# Substitutions in an antibody Fv modelled against a Tumebacillus DUF2922 domain-containing protein

Target, the DUF2922 domain-containing protein from Tumebacillus: MQRNLELNFMTNLKKKAKLIIPEPKPNLTVTEIHNVMDLVIQKGIFGFPQGLAVEKLSARIVESNVVKIEL

Starting antibody Fv: VH: EVQLVQSGAEVKKPGSSVKVSCKASGGTFSDYATSWVRQAPGQGLEWMGVILPILGTANYAQKFQGRVTITADESTSTAYMELSSLRSEDTAVYYCARYRLGPDSAPSWGQGTLVTVSS VL: NFMLTQPHSVSESPGKTVTISCTRSSGNVDNYFRQWYQQRPGSAPTTVIYEGSKRPSGVPDRFSGSIDSSSNSASLTISGLKTEDEADYYCQSADESDMLWVFGGGTKLTVL

Folding the sequences together gives this model.
């Protein structure tokens, strides 16, 4: 099972940008997620083709499973 | 102001590992990103990787994938970089650089740690 | 995935103005953070410009950061050049979404 933290932002160019963090630590709090998103916005430590992140839109954990089907 | 103090210089043999520490004071570890950068003698700055302790995740430059491990200890406000399978070309000064929230928060740099790899 | 290209060296006389360029090979330079670092021989780097154009406390206002969109470049401009400005200068920016940070090759500034 793979877990991804997806952080969504609005950019200064009025476009949506997504940062995907694979395998985040368990039990992240809302406060911790806000702090990371604030770090991204305030320090610009990630770049996006869509522009600079300026606003937090959403965050989610996405879990996926792969079941191999033998042929 | 965040002060960054790195561990002392090391002399290592080829094939061994080194672990460099970077301790911060004057802030909480959870609102920082810590990057590791090295500089071989007479060369430029080379980015190695970054850790986001809040998320418990690190990312590495392709060149170092499989040889570098970056970790953090929130209780001591210390980040670590471990480089394995050392070779002579790994001789360099290793720096930590930290990013924090708040006003006037330009990236801060540690003083550097010289790692010499020789037989 | 991308490169930051700086001139290998620049030189200028005290009191004059120098501009050090940092050209991004792909992606609009405006869309990514831009940092500038100064490194004197035997010393750790220090930040002189961050977030494109902000100066840390203690950095003189004769240091400035800017963009040239037509060349897809960031620029560090140092006016009123002093002998203590003689150092290596590095630009830094990021690639998208992979938390991959890149330094330019560095520019040696000589003050003659």
């Amino acid at each position: 099972m793979q877990r991804n933290l997806e952080l969504n932002f609005m950019t200064n160019l009025k476009k949506k940008a997504k940062l995907i963090i694979p395998e985040p630590k368990p039990n992240l709090t809302v406060t911790e997620i806000h702090n990371v998103m604030d770090l991204v916005i305030q320090k610009g430590i990630f770049g996006f083709p869509q522009g600079l992140a300026v606003e937090k839109l959403s965050a989610r954990i996405v879990e996926s499973n792969v079941v191999k089907i033998e042929l | 102001e965040v002060q960054l103090v790195q561990s002392g210089a090391e002399v290592k043999k080829p094939g061994s590992s080194v672990k460099v520490s970077c301790k911060a004071s004057g802030g909480t570890f959870s609102d920082y990103a810590t990057s590791w950068v090295r500089q071989a003698p007479g060369q430029g700055l080379e980015w190695m990787g970054v850790i986001l302790p809040i998320l418990g995740t690190a990312n590495y430059a392709q060149k170092f994938q499989g040889r570098v491990t970056i970790t953090a200890d929130e209780s001591t406000s210390t980040a670590y970089m471990e480089l394995s399978s050392l070779r002579s070309e790994d001789t360099a000064v290793y720096y930590c650089a930290r990013y924090r929230l708040g006003p006037d928060s330009a990236p801060s740099w540690g003083q550097g740690t010289l790692v010499t790899v020789s037989s | 995935n991308f490169m930051l290209t700086q001139p290998h060296s620049v030189s200028e006389s005290p009191g004059k103005t120098v501009t050090i360029s940092c050209t991004r090979s792909s992606g609009n330079v405006d869309n990514y953070f831009r940092q500038w670092y100064q490194q004197r021989p035997g010393s750790a780097p220090t930040t002189v410009i961050y977030e494109g154009s902000k100066r840390p406390s203690g950095v003189p206002d004769r240091f400035s950061g800017s963009i040239d969109s037509s060349s897809n470049s960031a620029s560090l401009t140092i006016s009123g050049l002093k002998t203590e400005d003689e150092a290596d200068y590095y630009c830094q920016s990021a690639d998208e979404s992979d938390m991959l940070w890149v330094f330019g090759g560095g520019t040696k500034l000589t003050v003659l």

The site comprised a target helix spanning Glu32 to Lys43, the following loop from Gly44 to Leu52, and a strand and loop bearing Ile21 and Lys25. All structures and binding outcomes here were computed, not measured.

Residues are numbered sequentially along each chain, with binder positions marked heavy or light. Each variant was compared with the reference, the best design at that point, and substitutions were carried forward only where stated.

## Heavy Thr57→Ile

After heavy Thr57→Ile, the binder showed a predicted loss in affinity relative to the starting design. The CDR-H2 threonine had rested against target Ile21. The variant could not be placed reliably, leaving the loss unexplained.

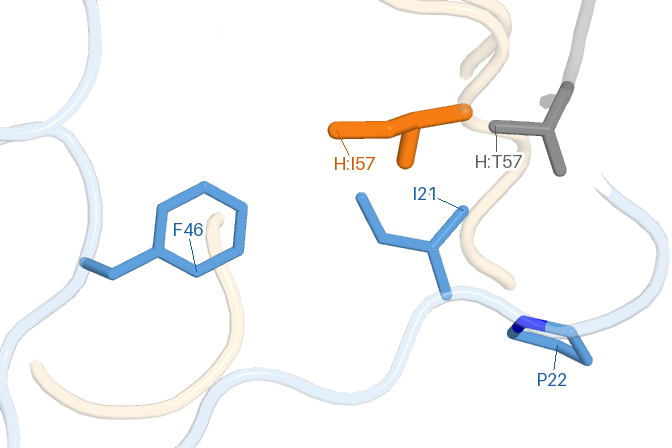
Heavy Thr57→Ile near target Ile21, Pro22 and Phe46, with the old side chain gray, the new orange and target residues blue. Only one of the repeated predictions is pictured each time, with dashes for its possible hydrogen bonds; the text counts only contacts that most of the models share.

## Heavy Tyr99→Arg

With heavy Tyr99→Arg applied, predicted binding was reduced. The CDR-H3 tyrosine had packed against target Ile45. A charged side chain may have suited that hydrophobic neighbour poorly, although no dependable pose emerged.

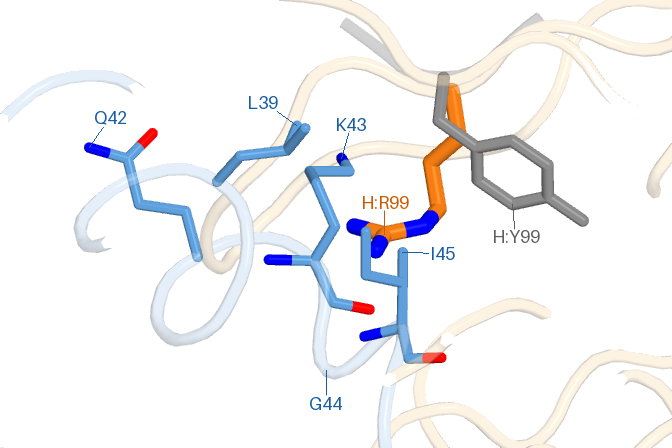
Heavy Tyr99→Arg, overlaid on the reference pose, near target Leu39, Lys43 and Ile45.

## Heavy Ile54→Ser

The heavy Ile54→Ser variant, modelled with the target, seemed no different as a binder. In CDR-H2, serine kept the backbone hydrogen bond to target Lys25 and the contact with Glu32 but lost Val36, suggesting that bulk mattered little here.

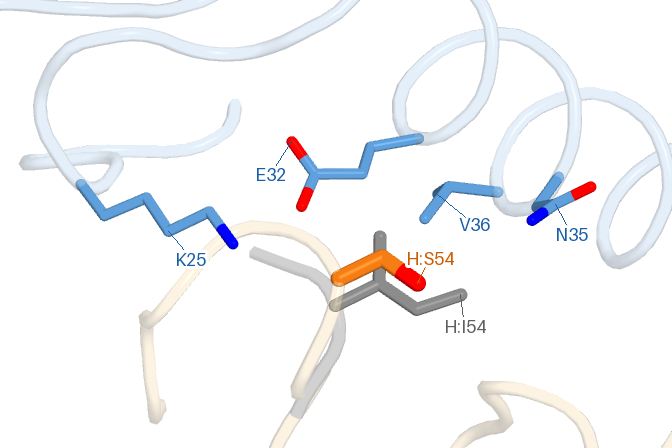
Heavy Ile54→Ser near target Lys25, Glu32 and Val36.

## Heavy Leu101→Pro

After heavy Leu101→Pro, predicted affinity was about level with the reference. The CDR-H3 leucine had lain against Asp38, Leu39 and Gln42 of the target helix. The variant's pose was uncertain, so parity did not establish that proline replaced those contacts.

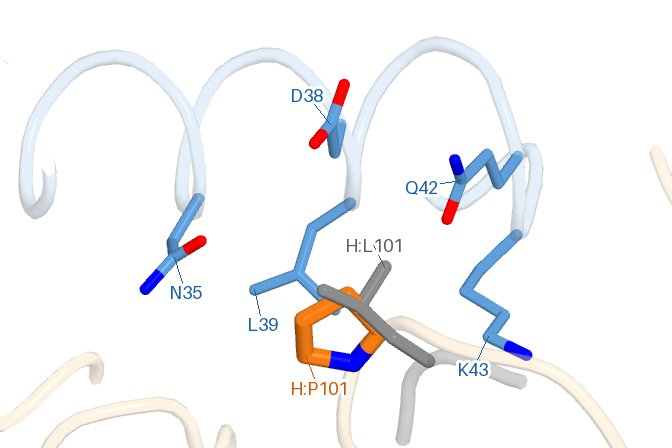
Heavy Leu101→Pro near target Asp38, Leu39 and Gln42.

## Light Trp101→Gln

With light Trp101→Gln applied, predicted binding was greatly enhanced, and the variant became the reference. The CDR-L3 tryptophan had packed against target Ile45 and hydrogen-bonded to its backbone. Glutamine bonded to the backbones of both Gly44 and Ile45, so a slimmer, flexible amide probably matched this loop better. Heavy Val50 also gained contact with target Ile45, and heavy Tyr99 with target Lys43.

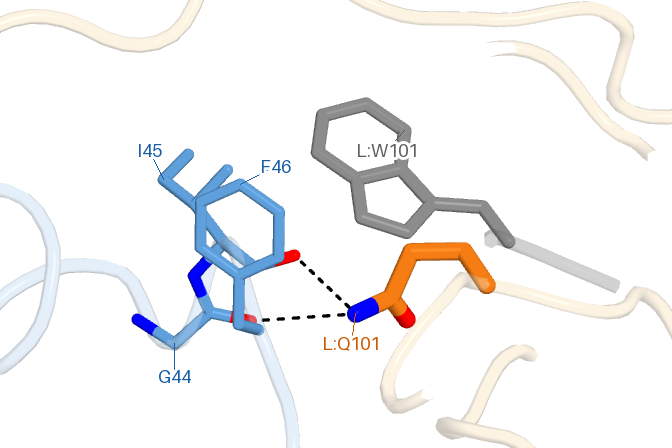
Light Trp101→Gln near target Gly44, Ile45 and Phe46.

## Light Asn31→Gly and light Tyr32→Phe

The variant combining light Asn31→Gly and light Tyr32→Phe was modelled as a weaker binder. In CDR-L1, asparagine had bonded to the target Pro49 backbone and touched Gly51, while tyrosine had covered Gly47 and Phe48. Glycine only grazed target Leu52, and phenylalanine lay against Asn12 and Leu52. Removing both polar groups may have loosened the hold on this loop, but neither substitution was isolated.

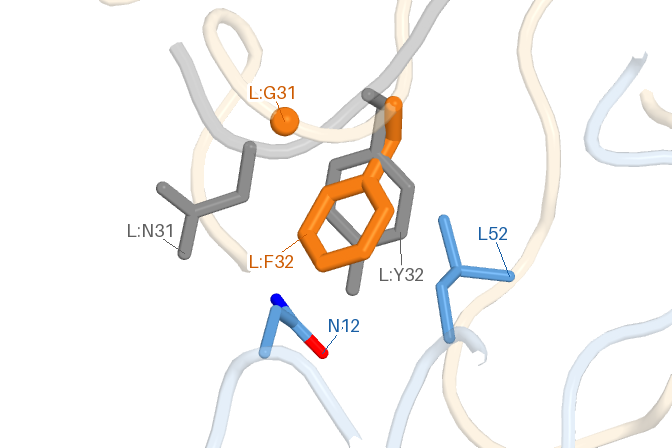
Light Asn31→Gly and Tyr32→Phe near target Asn12 and Leu52, with the reference overlaid on the new pose.

## Heavy Pro103→Thr

After heavy Pro103→Thr, the binder showed a large predicted loss in affinity. Neither residue touched the target consistently from this CDR-H3 position, so direct contacts offered no explanation. Elsewhere, light Met99 lost its packing and backbone hydrogen bond with target Gly47.

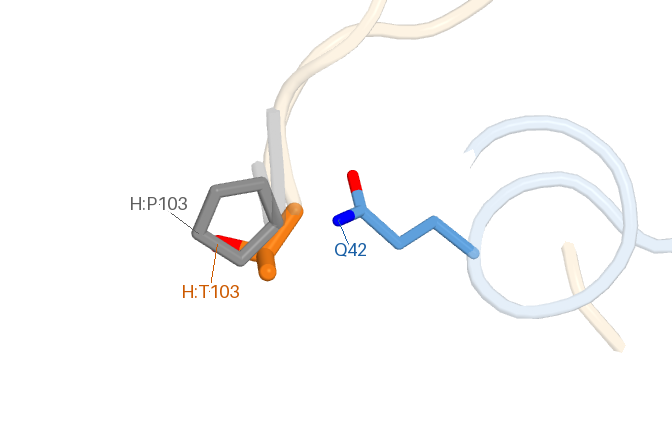
Heavy Pro103→Thr near target Gln42.

## Heavy Thr57→Ile in the light Gln101 background

With heavy Thr57→Ile applied to this reference, predicted binding was sharply reduced. Both side chains met target Ile21, but hydrogen bonds from heavy Leu55 to target Lys25 and from light Asn31 to target Pro49 disappeared. The larger side chain may have shifted the binder, with new contacts elsewhere failing to compensate.

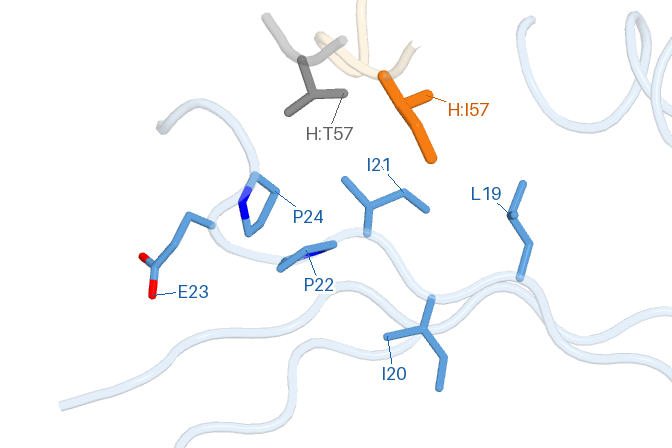
Heavy Thr57→Ile beside target residues Leu19 to Pro24.

## Heavy Leu101→Ala

The heavy Leu101→Ala variant, modelled in complex, appeared a much weaker binder. Alanine still touched target Asp38 and Leu39 but no longer reached Asn35, and light Met99 lost its backbone bond to target Gly47. A methyl group probably covered too little of the helix.

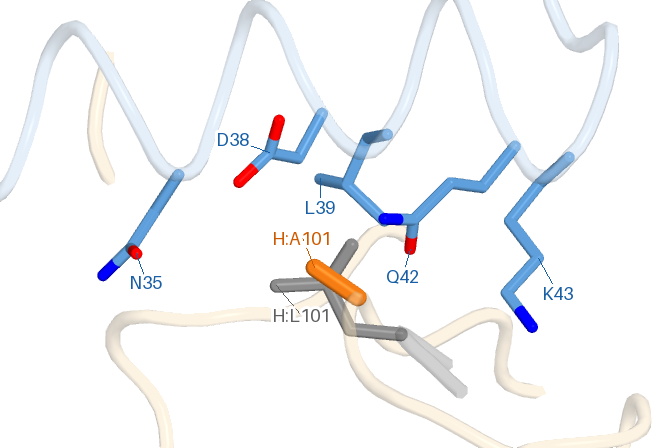
Heavy Leu101→Ala near target Asn35, Asp38 and Leu39.

## Heavy Asp31→Thr

After heavy Asp31→Thr, the binder showed a predicted gain in affinity and became the reference. The CDR-H1 aspartate had only brushed target Leu39, whereas threonine packed against Asn35, Val36 and Leu39. An uncharged, methyl-bearing side chain plausibly suited this partly hydrophobic helix face better than a carboxylate. Heavy Leu101 also regained target Gln42.

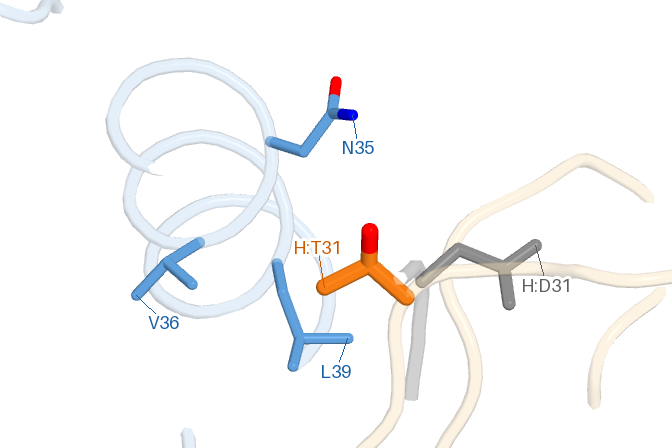
Heavy Asp31→Thr near target Asn35, Val36 and Leu39.

## Heavy Leu55→Phe

With heavy Leu55→Phe applied, predicted binding was greatly reduced. The CDR-H2 leucine had nestled among target Ile21, Leu28 and Val36, with a backbone bond to Lys25. Phenylalanine kept that packing and added Leu5 and Leu7, but lost the bond. Accommodating the ring may have displaced the backbone.

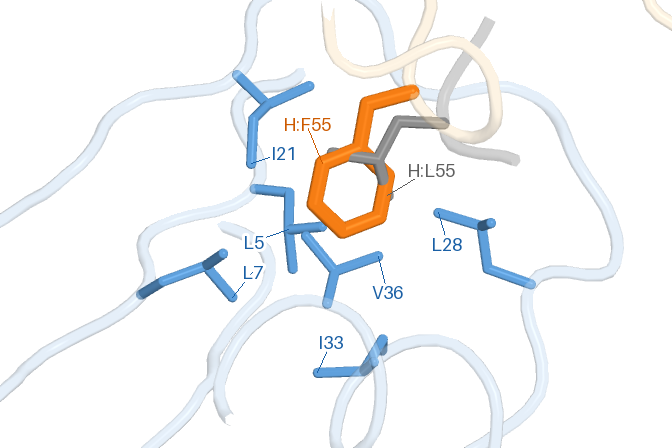
Heavy Leu55→Phe among target Leu5, Leu7, Ile21, Leu28 and Val36.

## Heavy Leu101→Tyr

The heavy Leu101→Tyr variant was modelled as a far weaker binder. Tyrosine retained target Asp38, Leu39 and Gln42 but, like alanine, lost Asn35, while heavy Leu55 lost its bond to target Lys25. Shape therefore seemed to matter more than bulk, although proline's earlier parity remained unexplained.

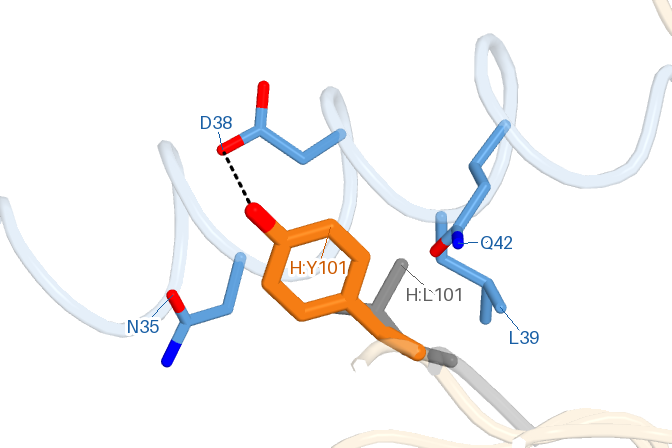
Heavy Leu101→Tyr near target Asn35, Asp38, Leu39 and Gln42.

## Light Asn31→Val

After light Asn31→Val, predicted affinity roughly matched the reference. Asparagine's contacts with target Pro49 and Gly51 gave way to a backbone hydrogen bond to Asn12 and packing against Leu13. Light Tyr32 took up a bond to the target Pro49 backbone, perhaps offsetting losses that included the bond between heavy Leu55 and target Lys25.

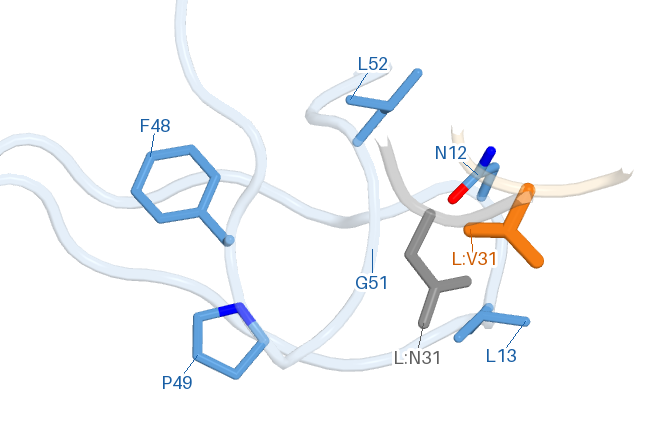
Light Asn31→Val near target Asn12, Leu13, Pro49 and Gly51.

## Heavy Leu52→Tyr and heavy Arg100→Lys

With heavy Leu52→Tyr and heavy Arg100→Lys applied, predicted binding fell steeply. The CDR-H2 leucine had contacted target Phe46, and the CDR-H3 arginine had bonded through its backbone to target Lys43. Without a trustworthy pose or separate variants, the loss could not be assigned to either substitution.

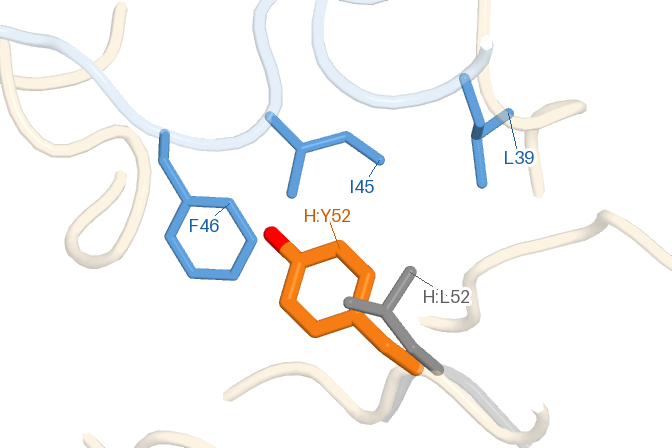
Heavy Leu52→Tyr, overlaid on the reference pose, near target Leu39, Ile45 and Phe46.

## Heavy Thr57→Ile in the heavy Thr31 background

The heavy Thr57→Ile variant of this reference, modelled in complex, seemed a weaker binder. Isoleucine extended the contact with target Ile21 to Leu19 and Phe46, yet heavy Leu55 again lost its backbone bond to target Lys25. Added hydrophobic contact apparently did not repay the disturbance to CDR-H2.

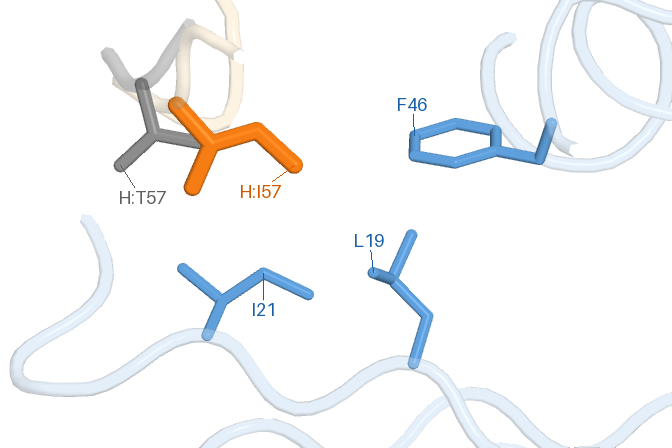
Heavy Thr57→Ile near target Leu19, Ile21 and Phe46, with the reference overlaid on the new pose.

## Heavy Val50→Ala and heavy Ser105→Glu

After heavy Val50→Ala and heavy Ser105→Glu, the binder showed a large predicted loss in affinity. In CDR-H2, alanine scarcely reached target Ile45, against which valine had packed. In CDR-H3, glutamate kept the backbone bond to target Lys43 but lost serine's side-chain bond and formed no salt bridge, despite its complementary charge. Either change could have contributed.

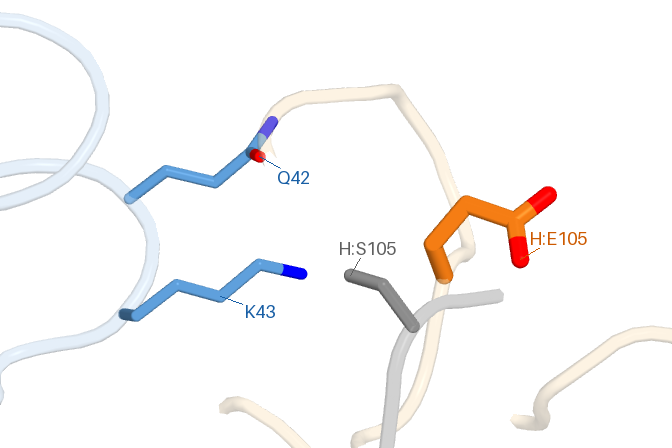
Heavy Ser105→Glu near target Gln42 and Lys43.

## Heavy Leu52→Ile and heavy Pro103→Thr

With heavy Leu52→Ile and heavy Pro103→Thr applied, predicted binding was enhanced, and both were carried forward. Where leucine had touched target Phe46, isoleucine met Val36 and Leu39, its branching perhaps suiting the helix. Proline had grazed target Gln42, whereas threonine made no persistent contact, and the salt bridge between light Glu51 and target Lys43 was lost. The threonine had fared badly alone, but in an earlier reference, and isoleucine was never tested alone, so the gain belonged to the pair.

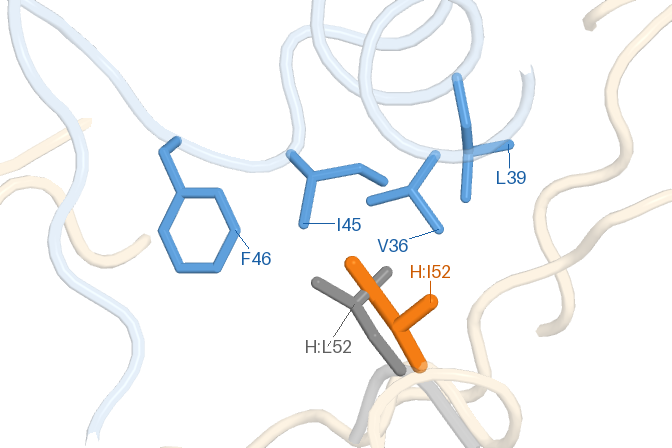
Heavy Leu52→Ile near target Val36, Leu39 and Phe46.

## Heavy Pro53→Asp and light Tyr32→Phe

The variant combining heavy Pro53→Asp and light Tyr32→Phe was modelled as a much weaker binder. The CDR-H2 proline had made a backbone bond to target Lys25, and the tyrosine had covered target Gly47, Phe48 and Pro49. Neither replacement held a steady contact, and the bonds from heavy Leu55 to target Lys25 and light Asn31 to target Pro49 also vanished. The two effects could not be separated.

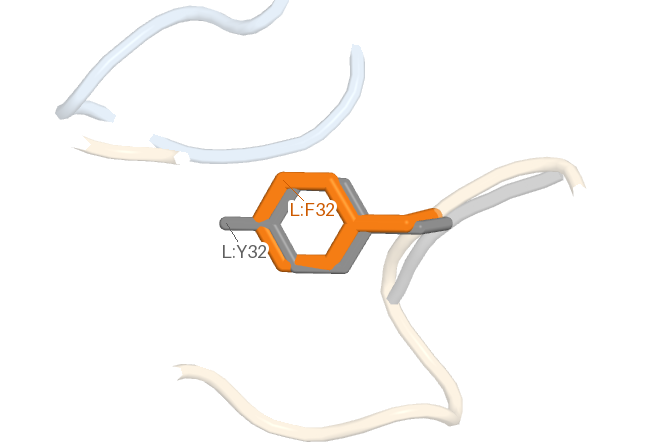
Light Tyr32→Phe, with the reference overlaid on the new pose and no target residue close enough to draw.

## The final design and what the predictions favored

The best design carried light Trp101→Gln with heavy Asp31→Thr, Leu52→Ile and Pro103→Thr. Its interface was modelled confidently, and its predicted binding far exceeded that of the start.

Final sequence: VH: EVQLVQSGAEVKKPGSSVKVSCKASGGTFSTYATSWVRQAPGQGLEWMGVIIPILGTANYAQKFQGRVTITADESTSTAYMELSSLRSEDTAVYYCARYRLGTDSAPSWGQGTLVTVSS VL: NFMLTQPHSVSESPGKTVTISCTRSSGNVDNYFRQWYQQRPGSAPTTVIYEGSKRPSGVPDRFSGSIDSSSNSASLTISGLKTEDEADYYCQSADESDMLQVFGGGTKLTVL

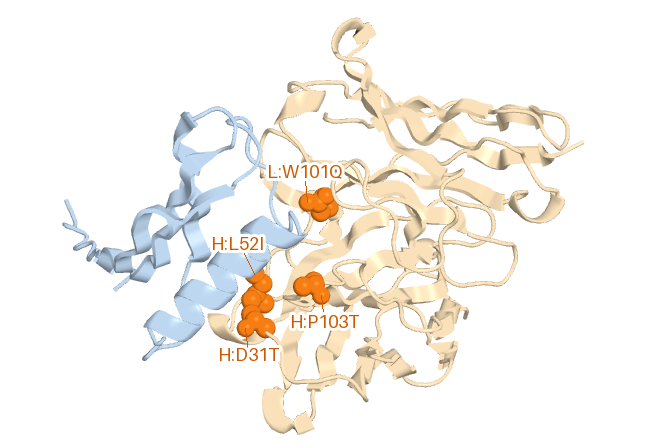
The final complex, with the target pale blue, the binder pale orange and side chains differing from the start as orange spheres.

Against the target helix, the predictions favored uncharged side chains of moderate size: threonine at heavy 31, leucine at heavy 101 and, when paired with heavy Thr103, isoleucine at heavy 52. At the following loop, they favored an amide at light 101 bonding to the target Gly44 and Ile45 backbones, with heavy Val50 and heavy Tyr99 packed against target Ile45. Light Tyr32 and light Met99 held the stretch around target Gly47, while the backbones of heavy Pro53 and heavy Leu55 secured target Lys25.

Serine at heavy 54 and valine at light 31 were tolerated. The predictions disfavored isoleucine at heavy 57, arginine at heavy 99, alanine or tyrosine at heavy 101, phenylalanine at heavy 55, and both pairs containing light Phe32. Overall, they favored close fit with preserved backbone hydrogen bonds over added hydrophobic bulk.